# Substitutions in a minibinder against a SUKH-4 immunity protein

The target is a SUKH-4 immunity protein from Bacillales.

Target sequence: MDINIREIRDYYDSEIRDYDYNELVSLGVSHDNAEFMVSIGVPEEYNDFMFYGSDTFQKILIEGVQYIKIGHFASFGMRNSYGLYFKESSSEFFTTSALHEPHLYMINKDLRTFFLFHLIKNELAMKMKQENEYSTQKYAHELQKMFDQIDPVAMKDVEGFWSHFIEDYETGL

Starting binder sequence: NEELRRMLVRLKRKAKREIRFAEIVYEMLEESDDEEDREEKAKALKKIMEFIGQIATKYLELKEEAQ

Here is the predicted structure of the unmutated complex.
């Protein structure tokens, strides 16, 4: 079954944040991310990801580079296990490793692509359910090819967020 | 099979990461004076240990398949 490009919001299950474009840009959010955040929108919660209101954003300096903390995600039920960051005035979206405190790993080249990857993942999960297929291993290669094509830089890092996701799909975890 | 060998390497790395994470959470638990924080970390540690077990089980399954 082909992956349909749907409205990203079809999979949101929480209230959409009410951001102001000019305020986001004044805080250092890129024009592309700010446009996505005000037009498509970002949910308050999305799976284990928590996205802050702009009044909660924090600027942080990591290895001489300025970042904006825009949220966190929980690991094993621990709140604030991993921070979520934009690189200031860049579209790139990052997370921390809890094990290697100041190092950041790129999630995606921009926020739109992060939600697009989730859309593709969710559409594949629905296809698997429709076909009564429960082995993720069968679809891992197809998913990796789509991710490599859309955001090859994000997929280069074997320790990156989506690289670990594909690994779990390949092993059935 | 080359793919199976790569998956085994990745599972071993994943297990090492989760073991290290468990060690960090345990240290944070020991240093915490707040009962609610201690309980949160204890629950997390239990979940991490369970996940490590799942990784180990998958590793052994794939190792048998590779033989």
């Amino acid at each position: 079954m082909d992956i349909n490009i749907r409205e990203i919001r079809d999979y949101y299950d929480s209230e959409i944040r009410d951001y102001d474009y000019n305020e986001l840009v004044s805080l250092g959010v890129s024009h592309d991310n700010a446009e996505f955040m005000v037009s498509i929108g970002v949910p308050e919660e999305y799976n284990d990801f928590m996205f802050y209101g702009s009044d909660t954003f924090q600027k942080i300096l990591i290895e001489g580079v300025q970042y904006i903390k825009i949220g966190h995600f929980a690991s094993f039920g621990m709140r604030n296990s991993y921070g979520l960051y934009f690189k200031e005035s860049s579209s790139e979206f990052f997370t921390t490793s809890a094990l290697h405190e100041p190092h950041l790993y790129m999630i995606n080249k921009d926020l739109r692509t992060f939600f697009l990857f989730h859309l593709i993942k969710n559409e594949l999960a629905m296809k698997m359910k429709q076909e009564n297929e429960y082995s993720t291993q069968k679809y891992a290669h197809e998913l990796q090819k789509m991710f490599d094509q859309i955001d090859p830089v994000a997929m280069k890092d074997v320790e990156g967020f989506w690289s670990h996701f594909i690994e779990d799909y390949e092993t059935g975890l | 099979n080359e793919e199976l060998r790569r998956m085994l390497v990745r599972l071993k790395r994943k297990a090492k990461r989760e073991i290290r994470f468990a060690e960090i959470v345990y240290e944070m638990l020991e240093e915490s004076d707040d009962e609610e924080d201690r309980e949160e970390k204890a629950k997390a540690l239990k979940k991490i240990m369970e996940f490590i077990g799942q990784i180990a089980t998958k590793y052994l399954e794939l190792k048998e398949e590779a033989q």

All structures and outcomes here are computed predictions rather than measurements, and real binding may differ.

## The Phe76 loop and the Thr171 region

The first step makes Val25Leu and Phe51Met in the binder, and the variant scores below the starting design. Val25, on helix 1, rests against the target's Met78, and Phe51, on helix 2, against its Phe76. Both replacements remain hydrophobic but change shape, which may spoil the fit to this loop. The variant has no reliable pose in which to check this, and the starting sequence remains the working design.

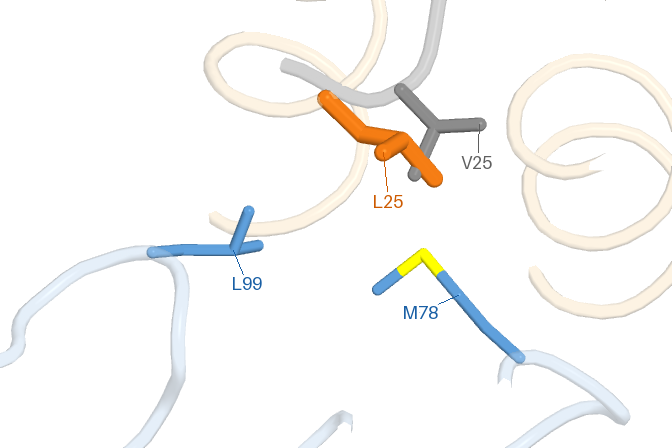
Val25Leu near the target's Met78 and Leu99, with the old side chain in gray, the new one in orange and target residues in blue. Throughout, dashed lines are the polar contacts of just the one model drawn; the text goes by what most predictions agree on, which may be fewer bonds.

With Met7Phe and Ile55Gly, predicted affinity decreases. The binder's Met7 lies on the target's Thr171, while its Ile55 only grazes the target's Leu173. Phenylalanine is less adaptable than methionine, and glycine tends to weaken a helix. Either could matter, but the model cannot place the variant with confidence, and the pair is discarded.

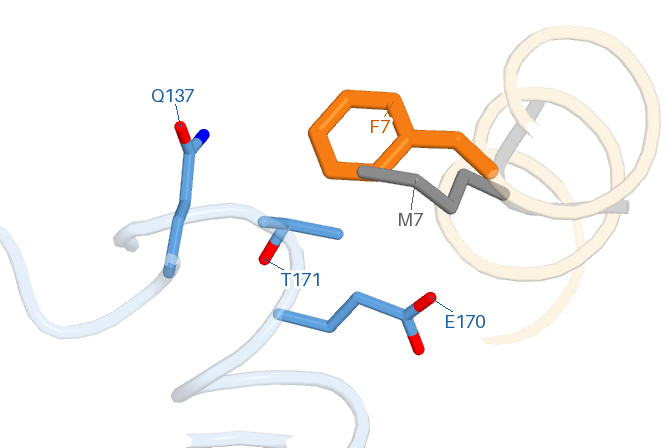
Met7Phe with the target's Gln137, Glu170 and Thr171.

## The acidic face from Glu159 to Glu170

Arg17Lys together with Lys47Tyr scores level with the working design. Lysine at 17 keeps the salt bridge to the target's Glu159 but gives up arginine's hydrogen bond and packing with His164. Tyrosine at 47 lies on the target's Phe76, as lysine did, and the binder's Arg10 loses its bridge to Glu170. These contacts may be dispensable, or their loss may be offset. Neither substitution is kept.

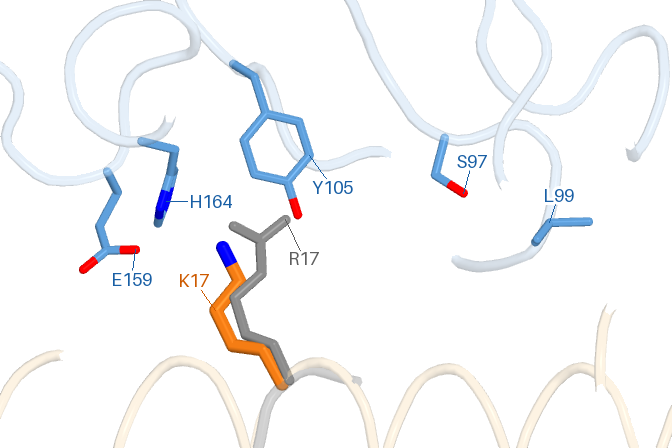
Arg17Lys among the target's Ser97, Leu99, Tyr105, Glu159 and His164.

The next step, Lys14Arg with Lys41Met, leaves predicted affinity about the same. Arginine at 14 preserves the salt bridge to the target's Asp168, without lysine's packing on Leu173. That target leucine now meets the binder's Ile55, and methionine at 41 settles onto the target's Met78, which lysine scarcely reached. The exchange brings no net benefit, so the working design stands.

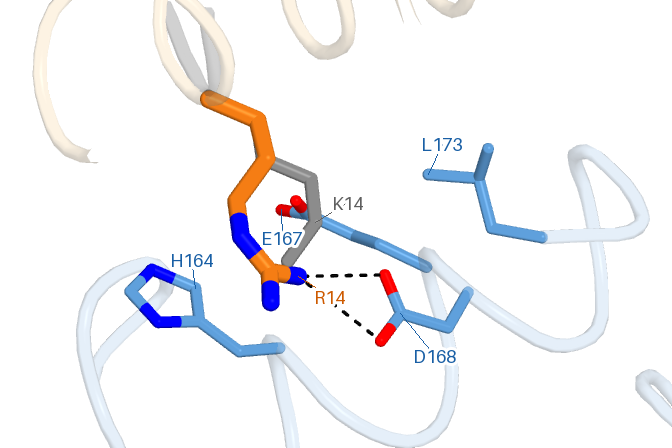
Lys14Arg beside the target's His164, Glu167, Asp168 and Leu173.

Combining Arg10Ile with Lys14Arg is predicted to stabilize the complex greatly. Isoleucine at 10 gives up the bridge to the target's Glu170 and packs on both Glu167 and Thr171, while Arg14 pairs with Asp168. The binder's Arg6 takes over Glu170, its Arg13 bridges to Glu167, and its Ile55 again reaches Leu173. Position 10 thus appears to gain hydrophobic packing while its neighbours satisfy the target's acids. Since Lys14Arg accompanied no improvement in the previous step, isoleucine is the likelier cause, though it is never tested alone. Both substitutions enter the working design.

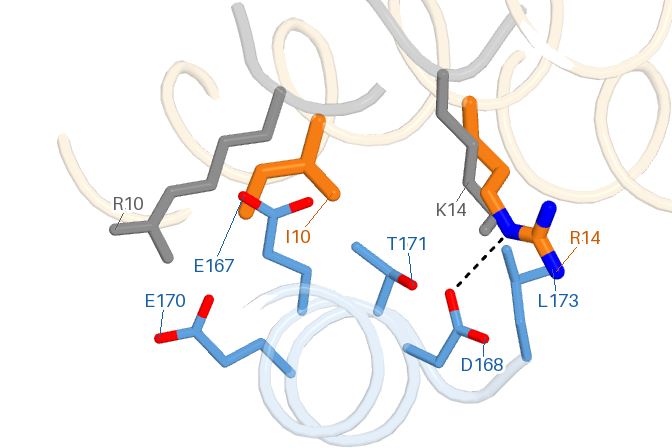
Arg10Ile and Lys14Arg facing the target's Glu167, Asp168, Glu170, Thr171 and Leu173.

A variant carrying Arg6Asn, Leu11Tyr and Phe21Leu scores far below the working design. Asparagine at 6, short and neutral, loses the bridge to the target's Glu170. Leucine at 21 keeps contact with the target's Phe76 but not Ser75. Tyrosine at 11 still packs on the target's Thr171 and Leu173, and adds a hydrogen bond to the Thr171 backbone. The binder also gains contacts from Arg17 to Glu159 and from Lys58 to Leu173, evidently without making up the loss. All three substitutions are rejected.

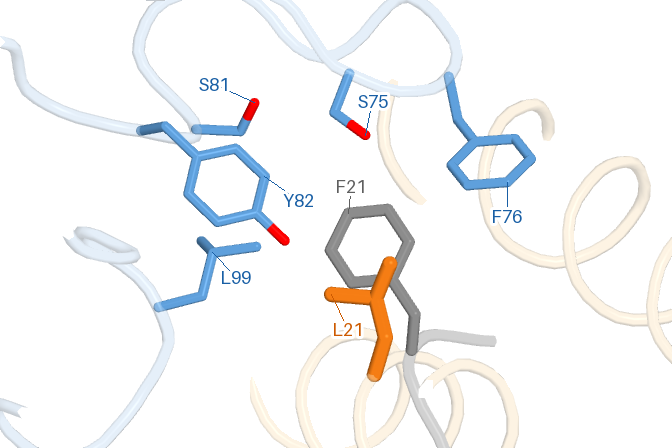
Phe21Leu near the target's Ser75, Phe76, Ser81, Tyr82 and Leu99.

Predicted affinity decreases sharply with Ile10Asn and Arg14Leu. The first puts a polar amide where isoleucine packed on the target's Glu167 and Thr171, and the second removes the positive partner of its Asp168. Each plausibly mismatches the surface opposite, but no dependable pose emerges, and Ile10 and Arg14 stay.

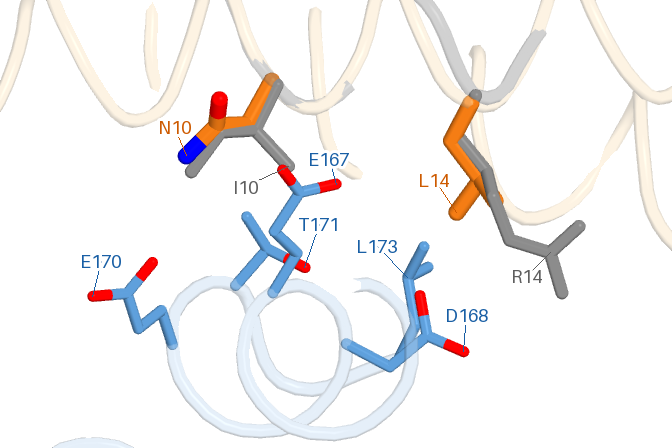
Ile10Asn and Arg14Leu laid onto the earlier design's pose, with the target's Glu167, Asp168, Glu170, Thr171 and Leu173.

## Around Leu99, His164 and Phe76

Arg17Phe, Phe21Lys and Val25Ile together increase predicted affinity. Arginine at 17 packs only on the target's His164 in the working design, whereas phenylalanine spans Leu99, Glu159 and His164. Lysine at 21 lies on the target's Leu99 instead of Ser75 and Phe76, and isoleucine at 25 maintains the contact with Met78. The binder's Arg13 now packs on Glu159, and its Arg14 adds packing on His164 and a bridge to Glu167, although its Glu18 leaves Phe76. Broader coverage around the target's histidine may explain the gain, which belongs to the three substitutions jointly. All are carried forward.

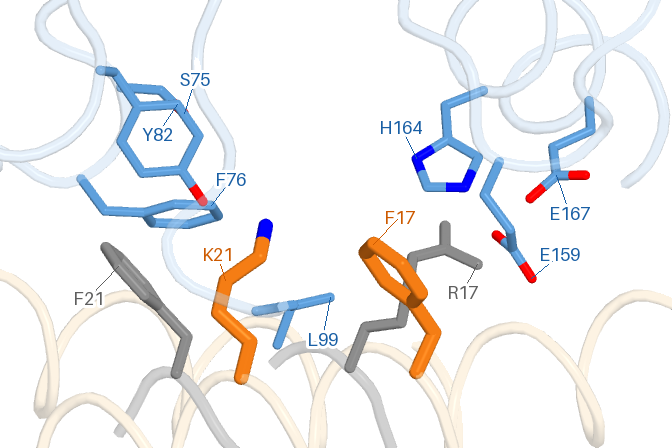
Phe21Lys and Arg17Phe with the target's Ser75, Phe76, Tyr82, Leu99, Glu159, His164 and Glu167.

Lys47Phe with Leu62Glu is predicted to destabilize the complex. Phenylalanine at 47 packs on the target's Phe76 just as lysine does, and position 62 has no lasting contact with the target in either form. The binder's Lys58 even gains a hydrogen bond to the backbone of the target's Thr171. The contacts do not explain the decline, and the pair is dropped.

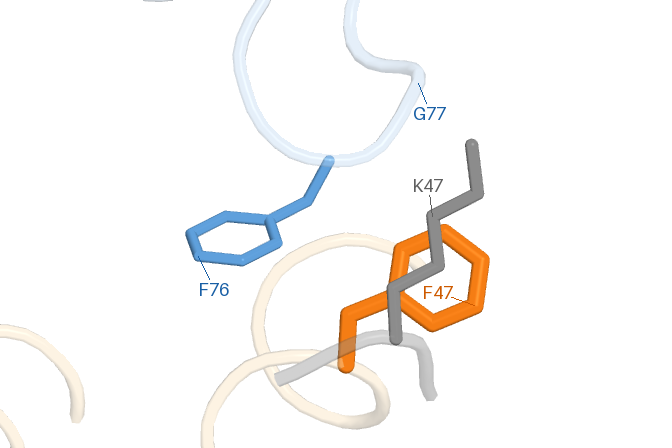
Lys47Phe next to the target's Phe76 and Gly77.

After Phe17Glu and Ala44Leu, the design scores about the same. Glutamate at 17 hydrogen bonds to the target's His164, but loses Leu99 and sits against the like charge of Glu159. The binder's Arg13 withdraws from Glu159, and its Arg20 bridges to it instead. On helix 2, leucine at 44 extends alanine's contacts with the target's Phe76 and Met78 to Leu99. The binder's Lys43 gains Met78, while its Glu40 loses a hydrogen bond to the Arg79 backbone. Gains and losses may cancel, and neither substitution is adopted.

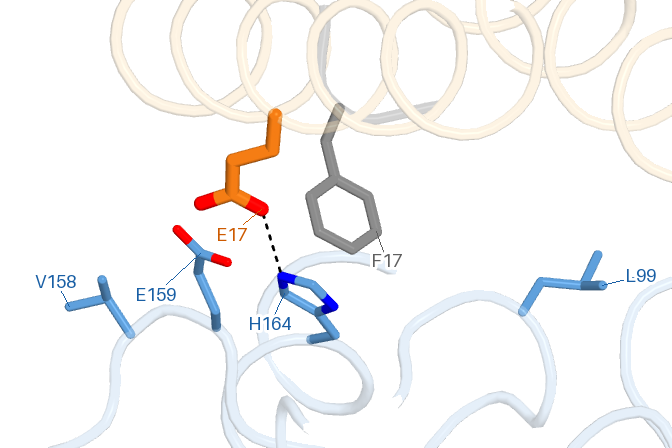
Phe17Glu among the target's Leu99, Val158, Glu159 and His164.

## Charged and polar contacts along the two helices

The step to Arg13Gln and Arg20Ala brings a large decrease in predicted affinity. The binder's Arg13 bridges the target's Glu159 and Glu167, whereas neutral glutamine holds neither. Its neighbours suffer too: Arg14 loses the target's His164 and Glu167, and Phe17 loses Glu159. Because the binder's Arg20 only brushed the target's Leu99, the missing charge at 13 is the more probable cause. Both arginines are retained.

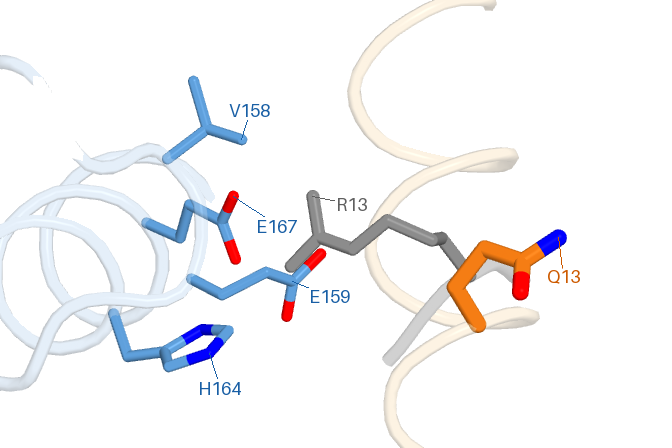
Arg13Gln facing the target's Val158, Glu159, His164 and Glu167.

Arg6Ile and Arg14Glu are predicted to destabilize the complex severely. Isoleucine at 6 cannot form the bridge to the target's Glu170, and glutamate at 14 puts a negative charge where arginine paired with Glu167 and Asp168. Repulsion is a reasonable inference, although the model finds no trustworthy arrangement for the variant. The working design is unchanged.

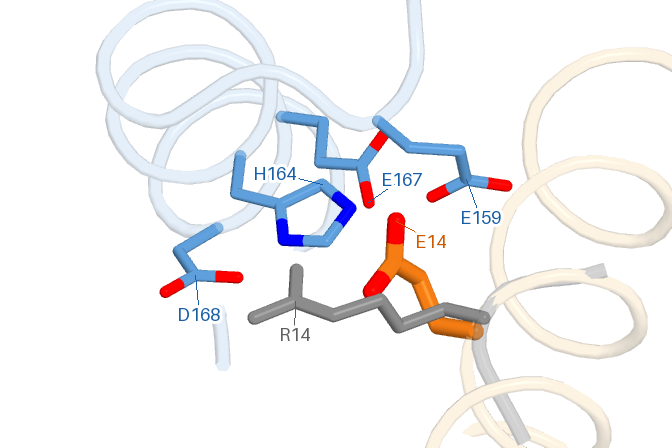
Arg14Glu laid onto the earlier design's pose, near the target's Glu159, His164, Glu167 and Asp168.

With Glu3Asp, Arg6Tyr and Glu40Leu, the variant scores far below the working design. The shorter aspartate at 3 loses a hydrogen bond to the target's Gln137, and tyrosine at 6 hardly reaches Glu170. Leucine at 40 only skims the target's Gly77, Met78 and Arg79, where glutamate packed on the first two and hydrogen bonded to the backbone of the third. The binder's Arg13 also stops packing on Glu159. With polar contacts lost on both helices, no single culprit can be named, and the set is discarded.

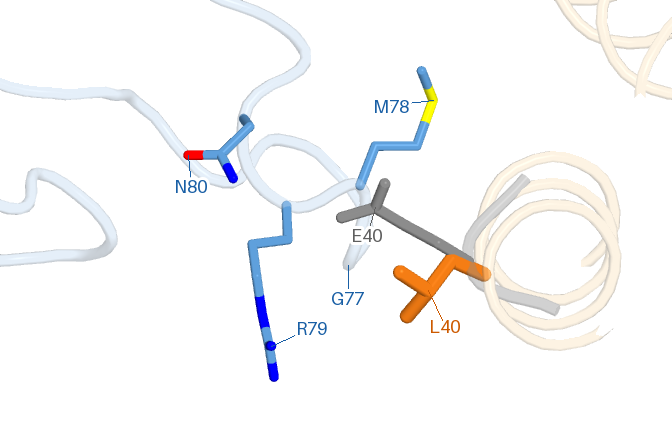
Glu40Leu beside the target's Gly77, Met78, Arg79 and Asn80.

## From Phe76 across to His164 and Leu173

Phe17Tyr with Phe51Trp scores above the working design. Phenylalanine at 51 touches only the target's Leu173 at this stage, while the larger tryptophan ring reaches Phe76, Asp168 and Leu173, linking the loop to the acidic face. Tyrosine at 17 stays on the target's Glu159 and His164, though both it and the binder's Lys21 leave Leu99. The binder's Arg14 gains a hydrogen bond to the His164 backbone. Tryptophan's wider reach is a plausible explanation, but tyrosine may contribute. Both join the working design.

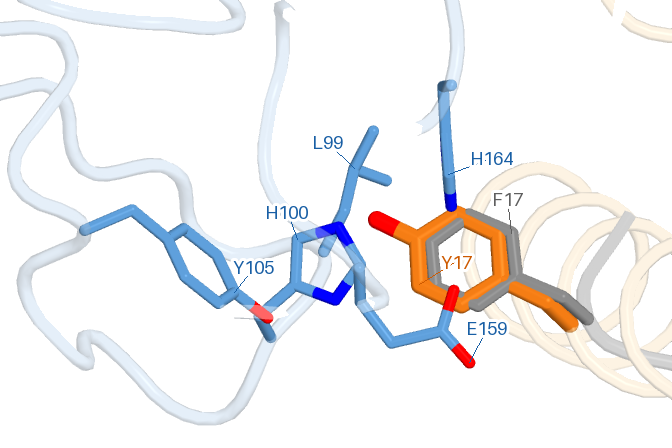
Phe17Tyr among the target's Leu99, His100, Tyr105, Glu159 and His164.

Predicted affinity decreases steeply when Lys21Ile is paired with Trp51Val. Valine at 51 barely reaches the target's Phe76 and loses Asp168 and Leu173. Isoleucine at 21 lies on the target's Leu99 rather than on Phe76, where lysine rests in the working design. The binder's Ile24 picks up His100, but its Ala44 leaves Phe76 and its Arg13 no longer packs on Glu159. The target's Phe76 appears to be left poorly covered, and the pair is rejected.

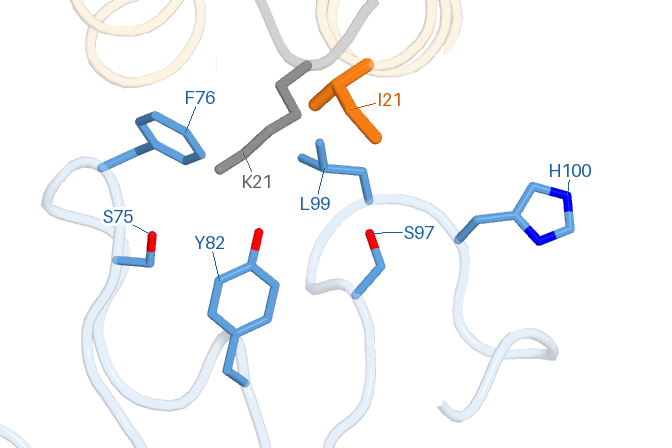
Lys21Ile with the target's Ser75, Phe76, Tyr82, Ser97, Leu99 and His100.

The conservative pair Arg13Lys and Ile48Leu scores below the working design. Lysine at 13 keeps the bridges to the target's Glu159 and Glu167 but lacks arginine's packing on Glu159. Leucine at 48 contacts the target's Phe76, as isoleucine does. Side-chain shape may therefore matter even when charge and hydrophobicity are preserved. Neither substitution is carried forward.

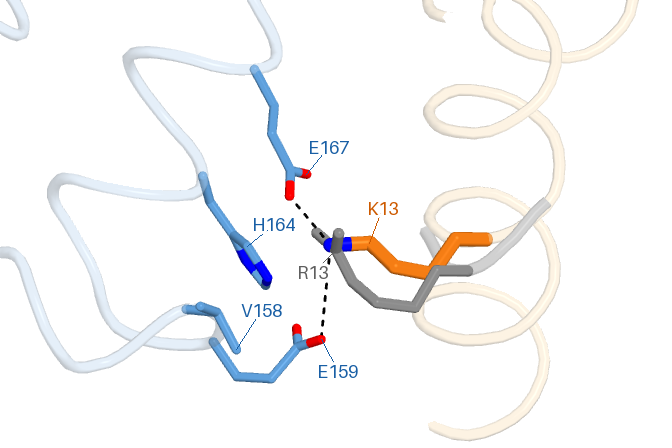
Arg13Lys facing the target's Val158, Glu159, His164 and Glu167.

Arg14Leu together with Tyr17Phe is predicted to destabilize the complex markedly, and the pair is set aside. Leucine at 14 can supply neither the bridges to the target's Glu167 and Asp168 nor arginine's side-chain hydrogen bonding near His164. The variant's pose is too uncertain to interpret. Phenylalanine at 17 served in an earlier working design, however, so suspicion falls mainly on the loss of Arg14.

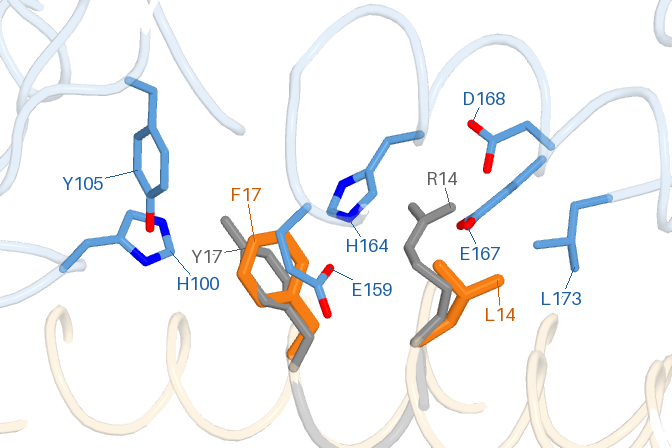
Tyr17Phe and Arg14Leu laid onto the earlier design's pose, with the target's His100, Tyr105, Glu159, His164, Glu167, Asp168 and Leu173.

With Arg13Glu and Lys21Arg, predicted affinity decreases substantially. Glutamate at 13 loses hold of the target's Glu159 and Glu167, whose charge it now shares. Arginine at 21 keeps the target's Phe76, adds Leu99 and hydrogen bonds to Ser75 and Tyr82, while the binder's Trp51 loses Asp168. The charge reversal probably outweighs the new contacts, and neither substitution is kept.

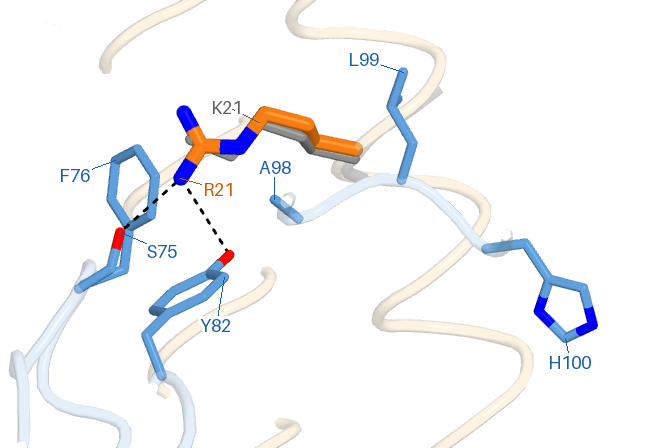
Lys21Arg among the target's Ser75, Phe76, Tyr82, Ala98, Leu99 and His100.

## What the target asks of a binder

The best design carries Arg10Ile, Lys14Arg, Arg17Tyr, Phe21Lys, Val25Ile and Phe51Trp. It scores far above the starting design, and its interface is predicted with confidence.

Final sequence: NEELRRMLVILKRRAKYEIRKAEIIYEMLEESDDEEDREEKAKALKKIMEWIGQIATKYLELKEEAQ

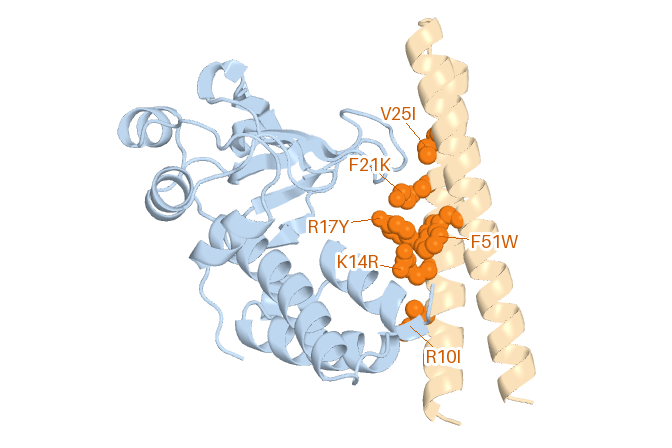
The final complex, with the target in pale blue, the binder in pale orange and the side chains that differ from the start as orange spheres.

The predictions favor arginines on helix 1 opposite the target's acids: Arg6 for Glu170, Arg13 for Glu159 and Glu167, and Arg14 for Glu167 and Asp168. Every variant that removes or reverses one of these charges scores far lower, although each carries other substitutions. Position 10 seems better served by isoleucine, which joins the binder's Met7 and Leu11 around the target's Thr171. Position 17 is more permissive, with an aromatic ring against the target's Glu159 and His164 present in the highest-scoring designs.

On the target's loop, the predictions favor covering Phe76 with the binder's Lys21, Ala44, Lys47 and Ile48, and Met78 with its Ile25, Glu40 and Lys41. The binder's Glu40 also hydrogen bonds to the Arg79 backbone, and its Ile24 rests on Ala98 and Leu99. A large aromatic at 51 spans the target's Phe76, Asp168 and Leu173, with the binder's Ile55 and Lys58 also against Leu173.

The predictions argue against neutral or acidic residues at binder positions 6, 13 and 14, a polar amide at 10, and a small side chain at 51. They also give little reason to pursue a new hydrogen bond at the expense of a salt bridge to the target's acidic face.